The target is a bacterial DUF3969 family protein: MKISINADDLDQFKFFLNTLLLGGVTALLQKKANIDDIEYLMFGPKSIELLKLIPVEPVYSDLIHQGTEIEDIASLLPGELNNYLESLQEAILHNYQSISLSKQDPVKITLFFDKTEYLVK

The starting binder is a nanobody, numbered sequentially along its chain: QVQLQESGGGLVQAGGSLRLSCAVSGITDIPNNMYWYRQAPGKQRELVAIIFYNGITLYADSAKGRFTISRDNTKNTVYLQMDNLKPEDTAVYYCNAKDLEGRYWGQGTQVTVSS

Co-folded model of the target and the binder:
């Protein structure tokens, strides 16, 4: 099973990405998801490489880079983990101020069973 | 091949200061995160400080307020400024780097703090 996200413009893409990041970080803060599962889903090296191909602000790739460190902080400096996650969440929440959505062009999610697809244009 | 080389260790009296350096070679970009660890005789290696790509720093409780980690990406070098040194700071200090591909360790530099 494969997921394809179709966004008509950069603001739709940023809204989807920022909301996905917020969900992941919030789930960790509320202790409702495992660090390994969230890191596997959204804080991997492939996510960073894909973002380099998309002309969005550096803050989005920086957030994913910071997310890759969550497991290390949890294991090595556990007393800093909540503060680190809160700082990520605050940065993600701030990003909504720079995203402008058209009410007529929603983000679409499409599930594919037999293809590998990625966003073009 | 990625190589890390620590320097700046030595013998210092309690209350003194040292600045450790970690030179990174064999790559075009400094790794995302740089770490300082230390290992005292008979003890496990412990984390001292982290500096992230974006400049955020984190410290172990034993280092807070006395040690400062910094990086100079133009020189591919990471520093650990150690102030108000205590005999319990005596250890081999190791530079460690992590990027998206793996982890890399240096050979270590000895720090000895006499009372």
């Amino acid at each position: 099973m494969k997921i394809s996200i179709n966004a008509d413009d950069l603001d739709q893409f940023k809204f989807f990405l920022n909301t996905l990041l917020l969900g992941g970080v919030t789930a960790l803060l509320q202790k409702k998801a495992n660090i390994d599962d969230i890191e596997y889903l959204m804080f991997g090296p492939k996510s960073i490489e894909l973002l380099k191909l998309i002309p969005v602000e550096p803050v989005y790739s920086d957030l994913i880079h910071q997310g890759t460190e969550i497991e290390d902080i949890a294991s090595l400096l556990p007393g800093e983990l909540n503060n680190y996650l809160e700082s990520l969440q605050e940065a993600i929440l701030h990003n909504y101020q720079s995203i402008s959505l058209s009410k007529q062009d929603p983000v679409k999610i499409t599930l594919f069973f037999d293809k590998t697809e990625y966003l073009v244009k | 091949q990625v190589q890390l080389q620590e320097s700046g260790g030595g013998l210092v009296q309690a209350g003194g200061s040292l600045r450790l350096s970690c030179a990174v070679s064999g790559i075009t970009d400094i790794p995302n995160n740089m770490y300082w660890y230390r290992q005292a005789p008979g003890k496990q290696r412990e984390l001292v400080a982290i500096i992230f790509y974006n400049g955020i720093t984190l410290y172990a409780d034993s280092a807070k307020g006395r040690f400062t980690i910094s990086r100079d990406n133009t020189k591919n070098t990471v520093y650990l400024q150690m102030d108000n040194l205590k005999p319990e700071d005596t250890a081999v200090y190791y530079c460690n780097a992590k990027d998206l591909e793996g982890r890399y360790w240096g050979q270590g530099t000895q720090v000895t703090v006499s009372s």

All structures and effects on binding are computed rather than measured, so they may be mistaken.

What does Y59L+R103Y, with replacements in CDR2 and CDR3, do to the starting nanobody? The variant is inferior by the score, so the starting sequence remains the baseline, the best design so far and the one on which the next variant is built. Neither molecule can be placed reliably on the target, so contacts cannot explain the difference.

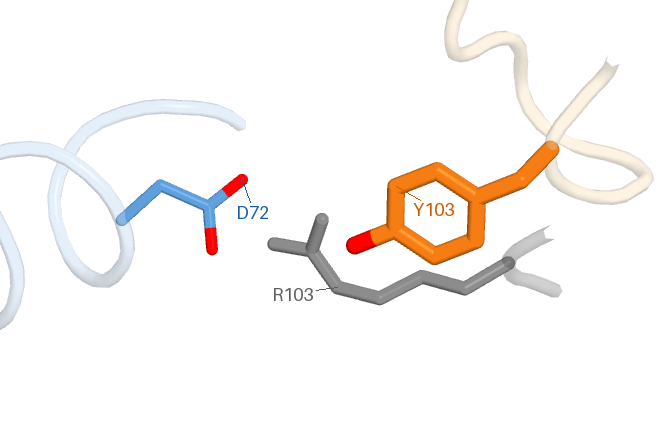
Binder replacement R103Y is shown with target D72, with the old side chain gray, the new one orange and the target residue blue. Dashes in these pictures mark polar contacts in a single prediction; the text goes by what most predictions agree on, which may be fewer bonds.

How does N33S in CDR1 fare? It is expected to enhance affinity and becomes the baseline. The nanobody now adopts a well-defined pose, in which its S33 forms a hydrogen bond to target E69. A small hydroxyl side chain probably fits beside this carboxylate more easily than the larger amide does.

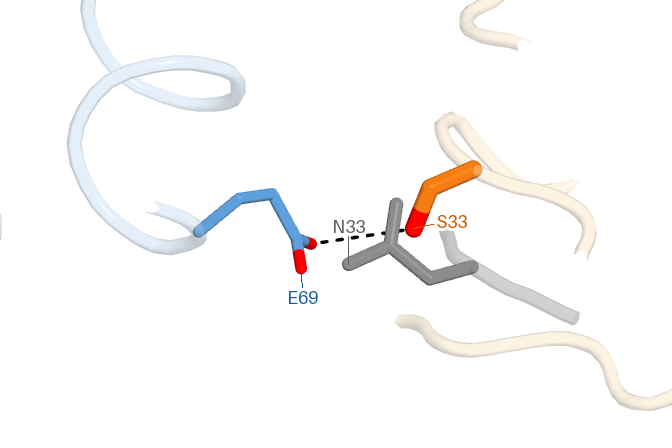
Binder replacement N33S is shown with target E69.

What follows from S33D+Y35L+Y59H? This variant is predicted to bind far more weakly and is dropped. In the baseline, binder S33 and Y35 both hydrogen-bond to target E69, while binder Y59 only grazes target L77 and E80. The variant has no dependable pose. Removing both donors and adding a negative charge near E69 is a plausible cause, though the replacements cannot be judged separately here.

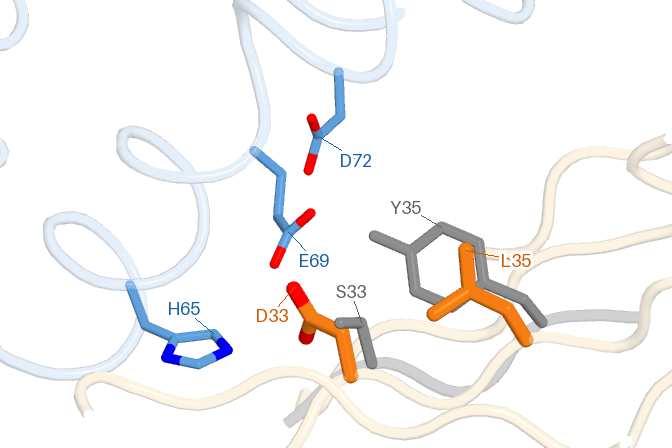
Binder replacements S33D+Y35L are shown with target H65, E69 and D72.

How does L58V+L100R compare with the baseline? The calculation strongly disfavors it, and both leucines stay. Binder L58 in CDR2 rests against target I73, E80 and Y84, and binder L100 in CDR3 against target I48 and H65. With the replacements, the placement becomes uncertain. Valine may be too short for the first patch, or arginine too long and charged for the second.

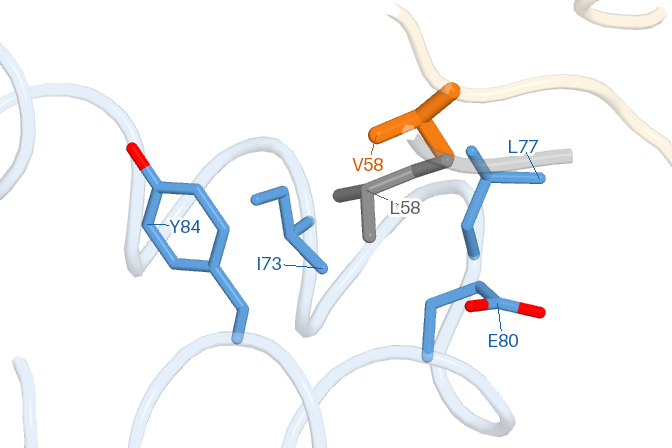
Binder replacement L58V is shown with target I73, L77, E80 and Y84.

What happens when S33K puts a positive charge in CDR1? It is expected to reduce affinity sharply, so serine is kept. Binder S33 hydrogen-bonds to target E69, and although lysine could in principle form a salt bridge there, no reliable pose emerges. The position probably has too little room for a long side chain, even one of complementary charge.

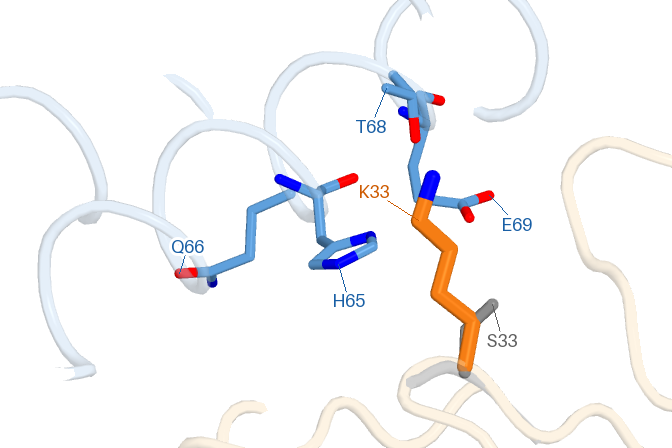
Binder replacement S33K, laid onto the earlier design's pose, is shown with target H65, Q66, T68 and E69.

Where does S33N+Y59H+L100H stand? It underperforms in silico by a wide margin and is set aside. Without a settled pose, neither the bond from binder S33 to target E69 nor the packing of binder L100 against target I48 and H65 has a clear counterpart. Restoring N33 undoes the earlier gain and probably contributes, but the histidines may matter too.

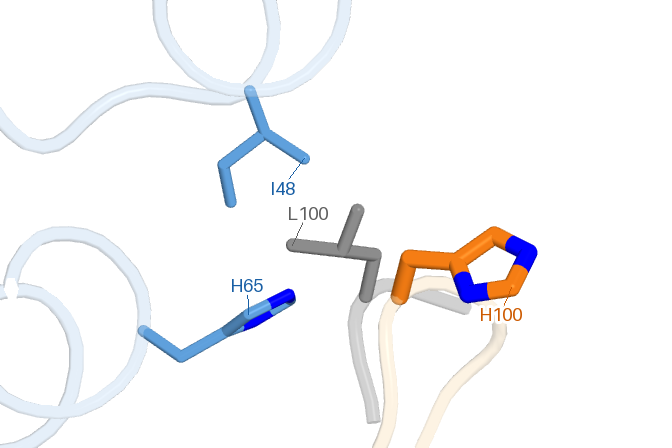
Binder replacement L100H, laid onto the earlier design's pose, is shown with target I48 and H65.

What is the effect of F52Q+I56T in CDR2? The pair is predicted to bind more tightly and joins the baseline. Binder F52 lies against target E69 and Y84, whereas Q52 keeps the Y84 packing and hydrogen-bonds to target Q66 and Y84. Binder position 56 only brushes the target before and after. Elsewhere, binder N32 and Y35 gain hydrogen bonds to target E69 and D72 respectively, and binder N54 loses one to Q66. Glutamine seems suited to this polar patch, although its contribution is not isolated.

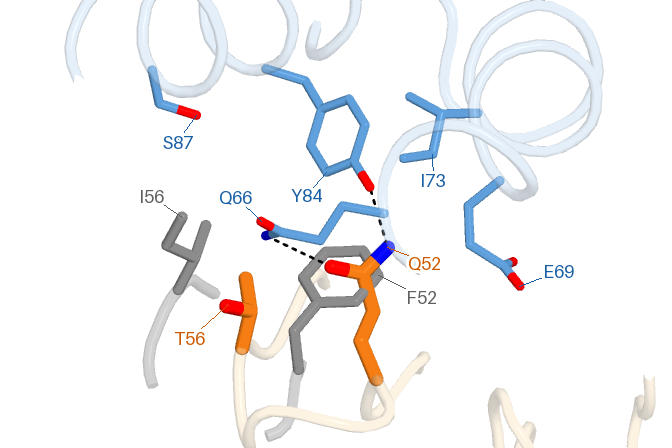
Binder replacements F52Q+I56T are shown with target Q66, E69, I73, Y84 and S87.

And N54L, in the same loop? It is inferior by the score, so asparagine stays. Binder N54 lightly contacts target D62 and Q66. Leucine packs against D62, but binder N32 loses its contacts with target H65 and E69, and binder L58 parts from target L77. A hydrocarbon beside a carboxylate is probably poor compensation.

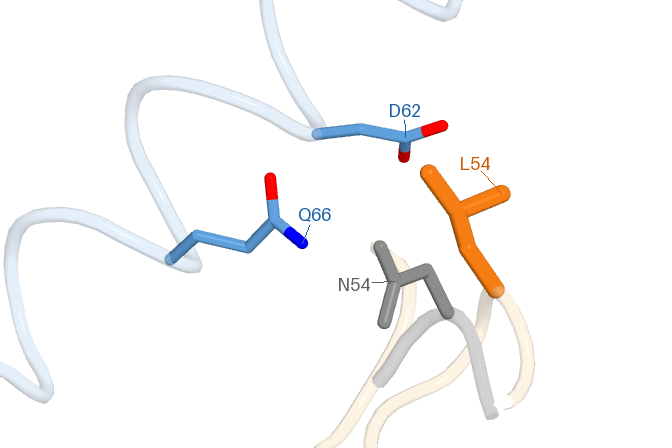
Binder replacement N54L is shown with target D62 and Q66.

What does Q52K do? Much weaker binding is predicted, and the baseline holds. Binder Q52 hydrogen-bonds to target Q66 and Y84, while the lysine variant cannot be positioned with any certainty. An amide both donates and accepts hydrogen bonds, and a longer, charged side chain that only donates may not fit the same surroundings.

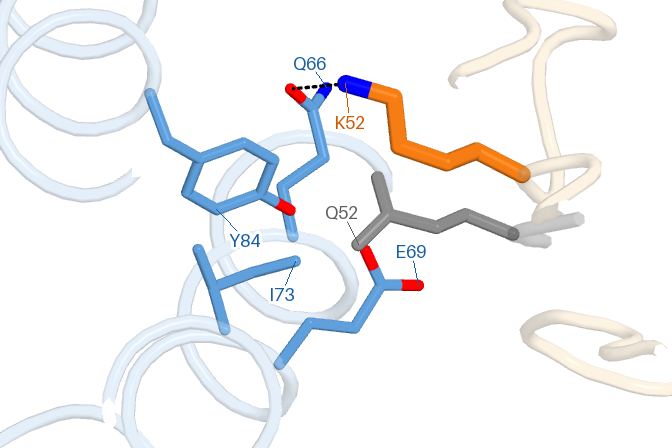
Binder replacement Q52K is shown with target Q66, E69, I73 and Y84.

How does the nanobody respond to Y53P+L100V? The calculation favors this variant, and both replacements are carried forward. Binder P53 sits against target H65 as the tyrosine does, and binder V100 keeps leucine's contact with target P45 but not I48. Binder S33 gains a hydrogen bond to H65, while binder N32 loses its hold on H65 and target E69. Proline may steady CDR2, but these mixed contact changes do not clearly explain the gain.

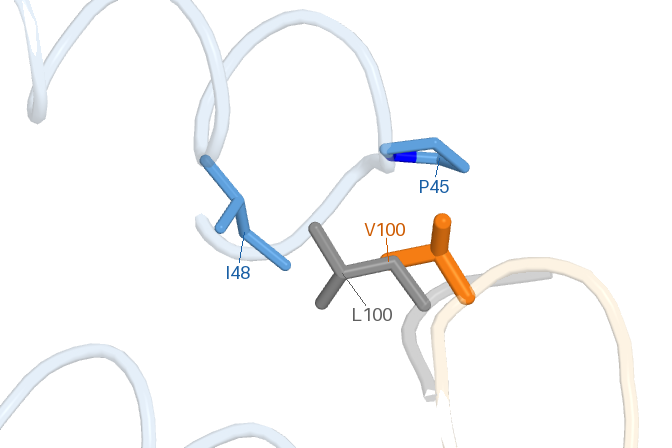
Binder replacement L100V is shown with target P45 and I48.

What comes of V100N+R103H in CDR3? Predicted affinity is about the same, and the baseline is retained. Binder N100 meets target P45 just as valine does. Binder H103 lacks the salt bridge that R103 makes with target D72, and the binder also loses K98's bridge to target E69 and L58's packing against target L77. Those salt bridges may be worth less than they appear, unless the new residues compensate.

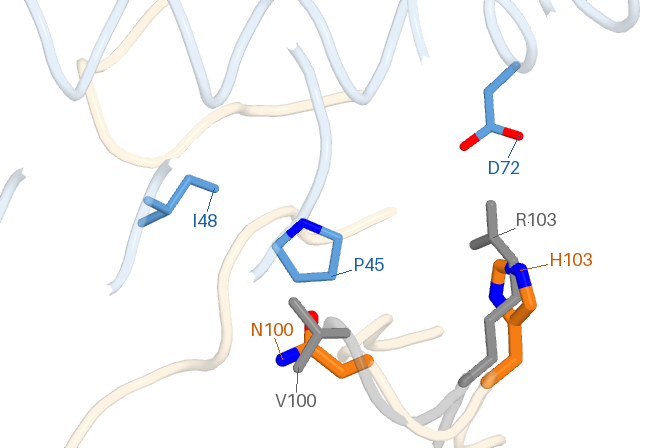
Binder replacements V100N+R103H are shown with target P45, I48 and D72.

How is P53N+T56L judged? It underperforms in silico and is not adopted. Binder N53 gives up proline's packing against target H65, and binder L56 trades the hydrogen bond that T56 now makes to target Q66 for contact with target Y84. Binder S33 also loses its bond to H65, while binder N32 regains one. Either replacement could be responsible.

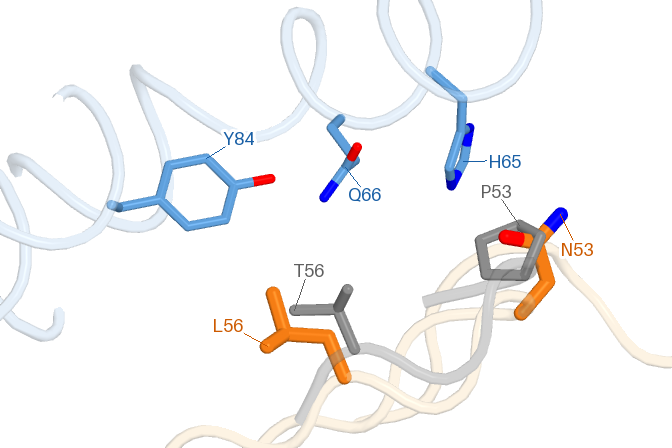
Binder replacements P53N+T56L are shown with target H65, Q66 and Y84.

What about M34V in CDR1? It is superior by the score and enters the baseline. Neither side chain makes lasting contact with the target, so the effect is probably indirect, perhaps through the packing beneath the loop. Binder Q52 gains a hydrogen bond to target E69, and binder V100 reaches target I48. Binder Y35 switches from hydrogen bonding to packing at E69, and binder K98 loses its salt bridge there.

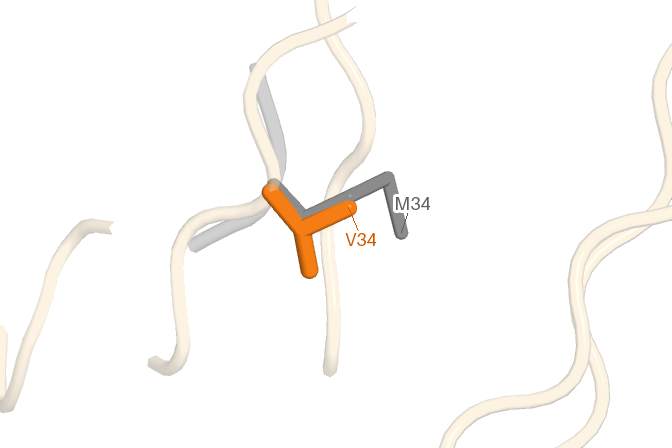
Binder replacement M34V is shown, with no target residue near enough to draw.

What results from N32F+D99H+E101G? The combination is expected to enhance affinity and becomes the baseline. Binder position 32 only skims target H65 either way, and positions 99 and 101 have no steady partner. Elsewhere, binder D29 gains a backbone hydrogen bond to target K52, while binder Y35 bonds to target E69 again and packs against target L76. Removing two acidic side chains may ease the approach to an acidic surface, but no single replacement can be credited.

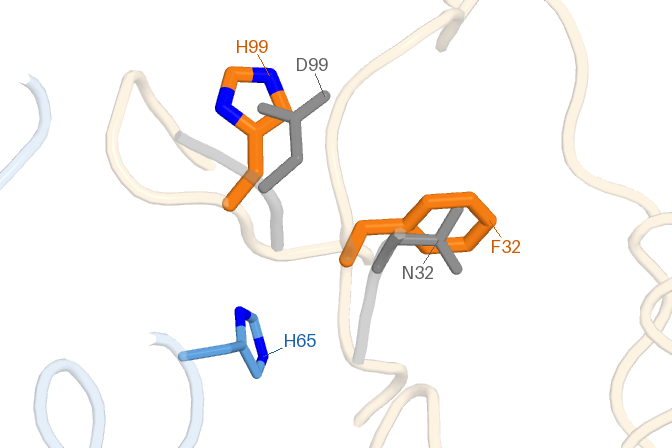
Binder replacements N32F+D99H are shown with target H65.

How does S33D behave on its own? It is heavily disfavored by the calculation, and serine remains. Binder S33 hydrogen-bonds to target H65 and E69. Aspartate keeps the H65 bond and packs against both, but sets its negative charge beside E69. Binder Y35 also loses packing against target E69 and D72, and binder D29 its bond to target K52. Repulsion and crowding are the likely causes, and crowding would also account for asparagine and lysine here.

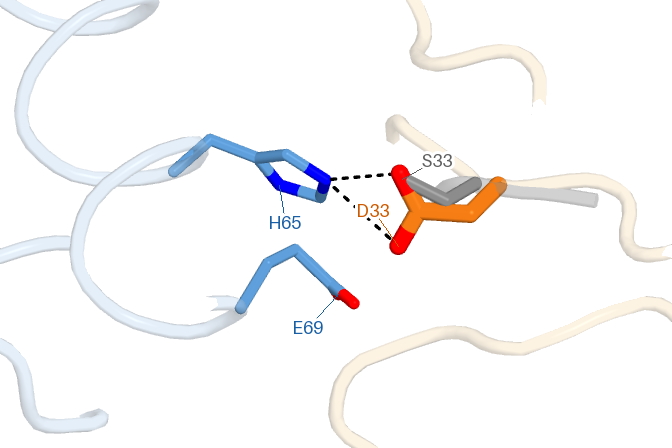
Binder replacement S33D is shown with target H65 and E69.

What does I50V+T56L+R103L bring? It is predicted to bind more weakly, leaving the baseline unchanged. Binder position 50 stays at the fringe of the interface, near target L77. Binder L56 exchanges a hydrogen bond to target Q66 for packing against target Y84 and S87, and binder L103 forfeits the salt bridge to target D72. Binder Y35 and Q52 lose hydrogen bonds to D72 and Q66 respectively. The added nonpolar contact apparently fails to repay these polar losses.

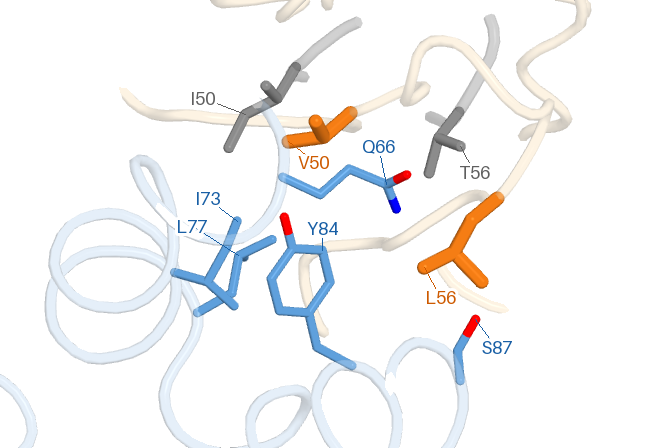
Binder replacements I50V+T56L are shown with target Q66, I73, L77, Y84 and S87.

How does L58E in CDR2 turn out? It is expected to reduce affinity greatly and is rejected. Binder L58 nestles among target I73, L77 and Y84. Glutamate keeps only the Y84 packing and approaches the negative charge of target E80, while binder T56 loses its bond to target Q66. A hydrophobic patch bordered by an acid appears doubly unsuited to a carboxylate.

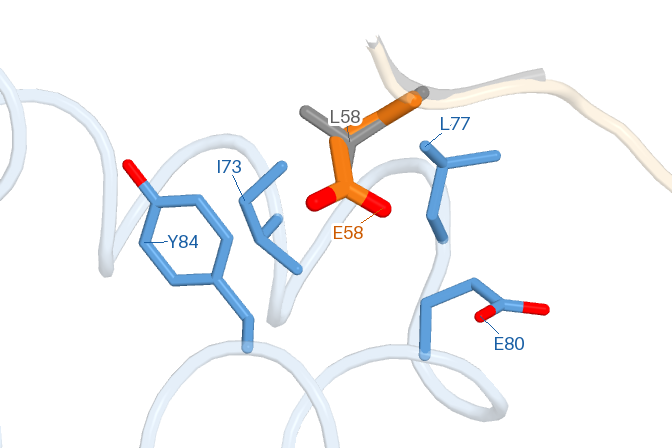
Binder replacement L58E is shown with target I73, L77, E80 and Y84.

What is the outcome of Y35D+K98A? The variant is far inferior by the score, so the baseline stands. Binder Y35 hydrogen-bonds to target E69 and D72 and lies against them and target L76. In this baseline, binder K98 forms salt bridges with both acids and bonds to the backbone of target T68. Aspartate instead brings a like charge near E69, and alanine scarcely reaches the target. Both losses plausibly matter, though their shares are unknown.

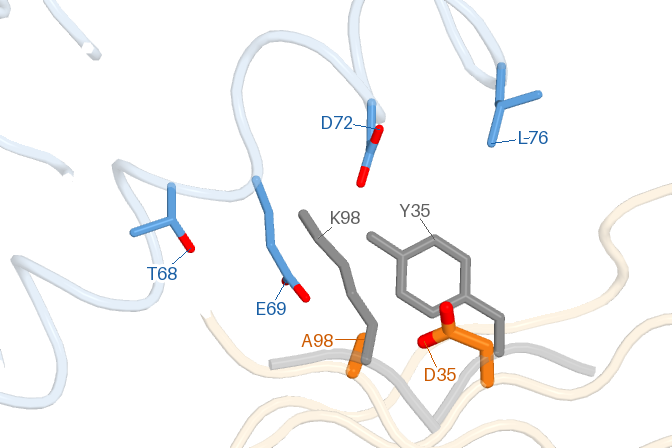
Binder replacements Y35D+K98A are shown with target T68, E69, D72 and L76.

The best design overall carries N32F+N33S+M34V+F52Q+Y53P+I56T+D99H+L100V+E101G. It has a well-defined modelled interface and is predicted to bind far more tightly than the starting nanobody.

Its sequence is: QVQLQESGGGLVQAGGSLRLSCAVSGITDIPFSVYWYRQAPGKQRELVAIIQPNGTTLYADSAKGRFTISRDNTKNTVYLQMDNLKPEDTAVYYCNAKHVGGRYWGQGTQVTVSS

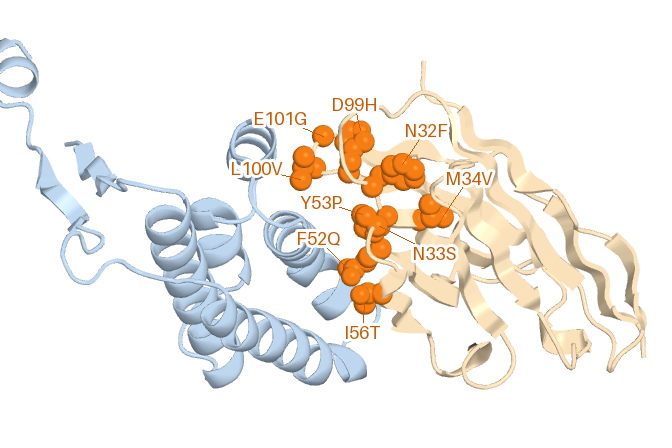
The whole final complex is shown with the target pale blue, the binder pale orange and the side chains that differ from the start as orange spheres.

Against this target, the predictions favor a binder that offers hydrogen-bond donors and well-placed positive charge to the helical stretch bearing H65, Q66, E69 and D72. Binder position 33 does best with a small serine, which links target H65 and E69. Binder Y35 and K98 together engage target E69 and D72, while the salt bridge from binder R103 seems more dispensable. In CDR2, neutral polar residues are favored at 52, 54 and 56, with binder Q52 bonding to target Q66, E69 and Y84.

Around this polar centre, the favored design uses nonpolar packing. Binder L58 covers target I73, L77 and Y84, and binder framework residue L47 meets target L76 and L77. Binder P31 and P53 rest on target H65, and binder V100 on target P45, I48 and T68. Residues without direct contact can also help, as valine does at binder position 34.

The predictions disfavor acidic side chains facing target E69 or E80, the larger residues tried at binder position 33, lysine at 52 and leucine at 54. Both variants with leucine at 56 also fall behind, though each includes other replacements. Although the site is acidic, positive charge appears to help only where the side chain has room to fit.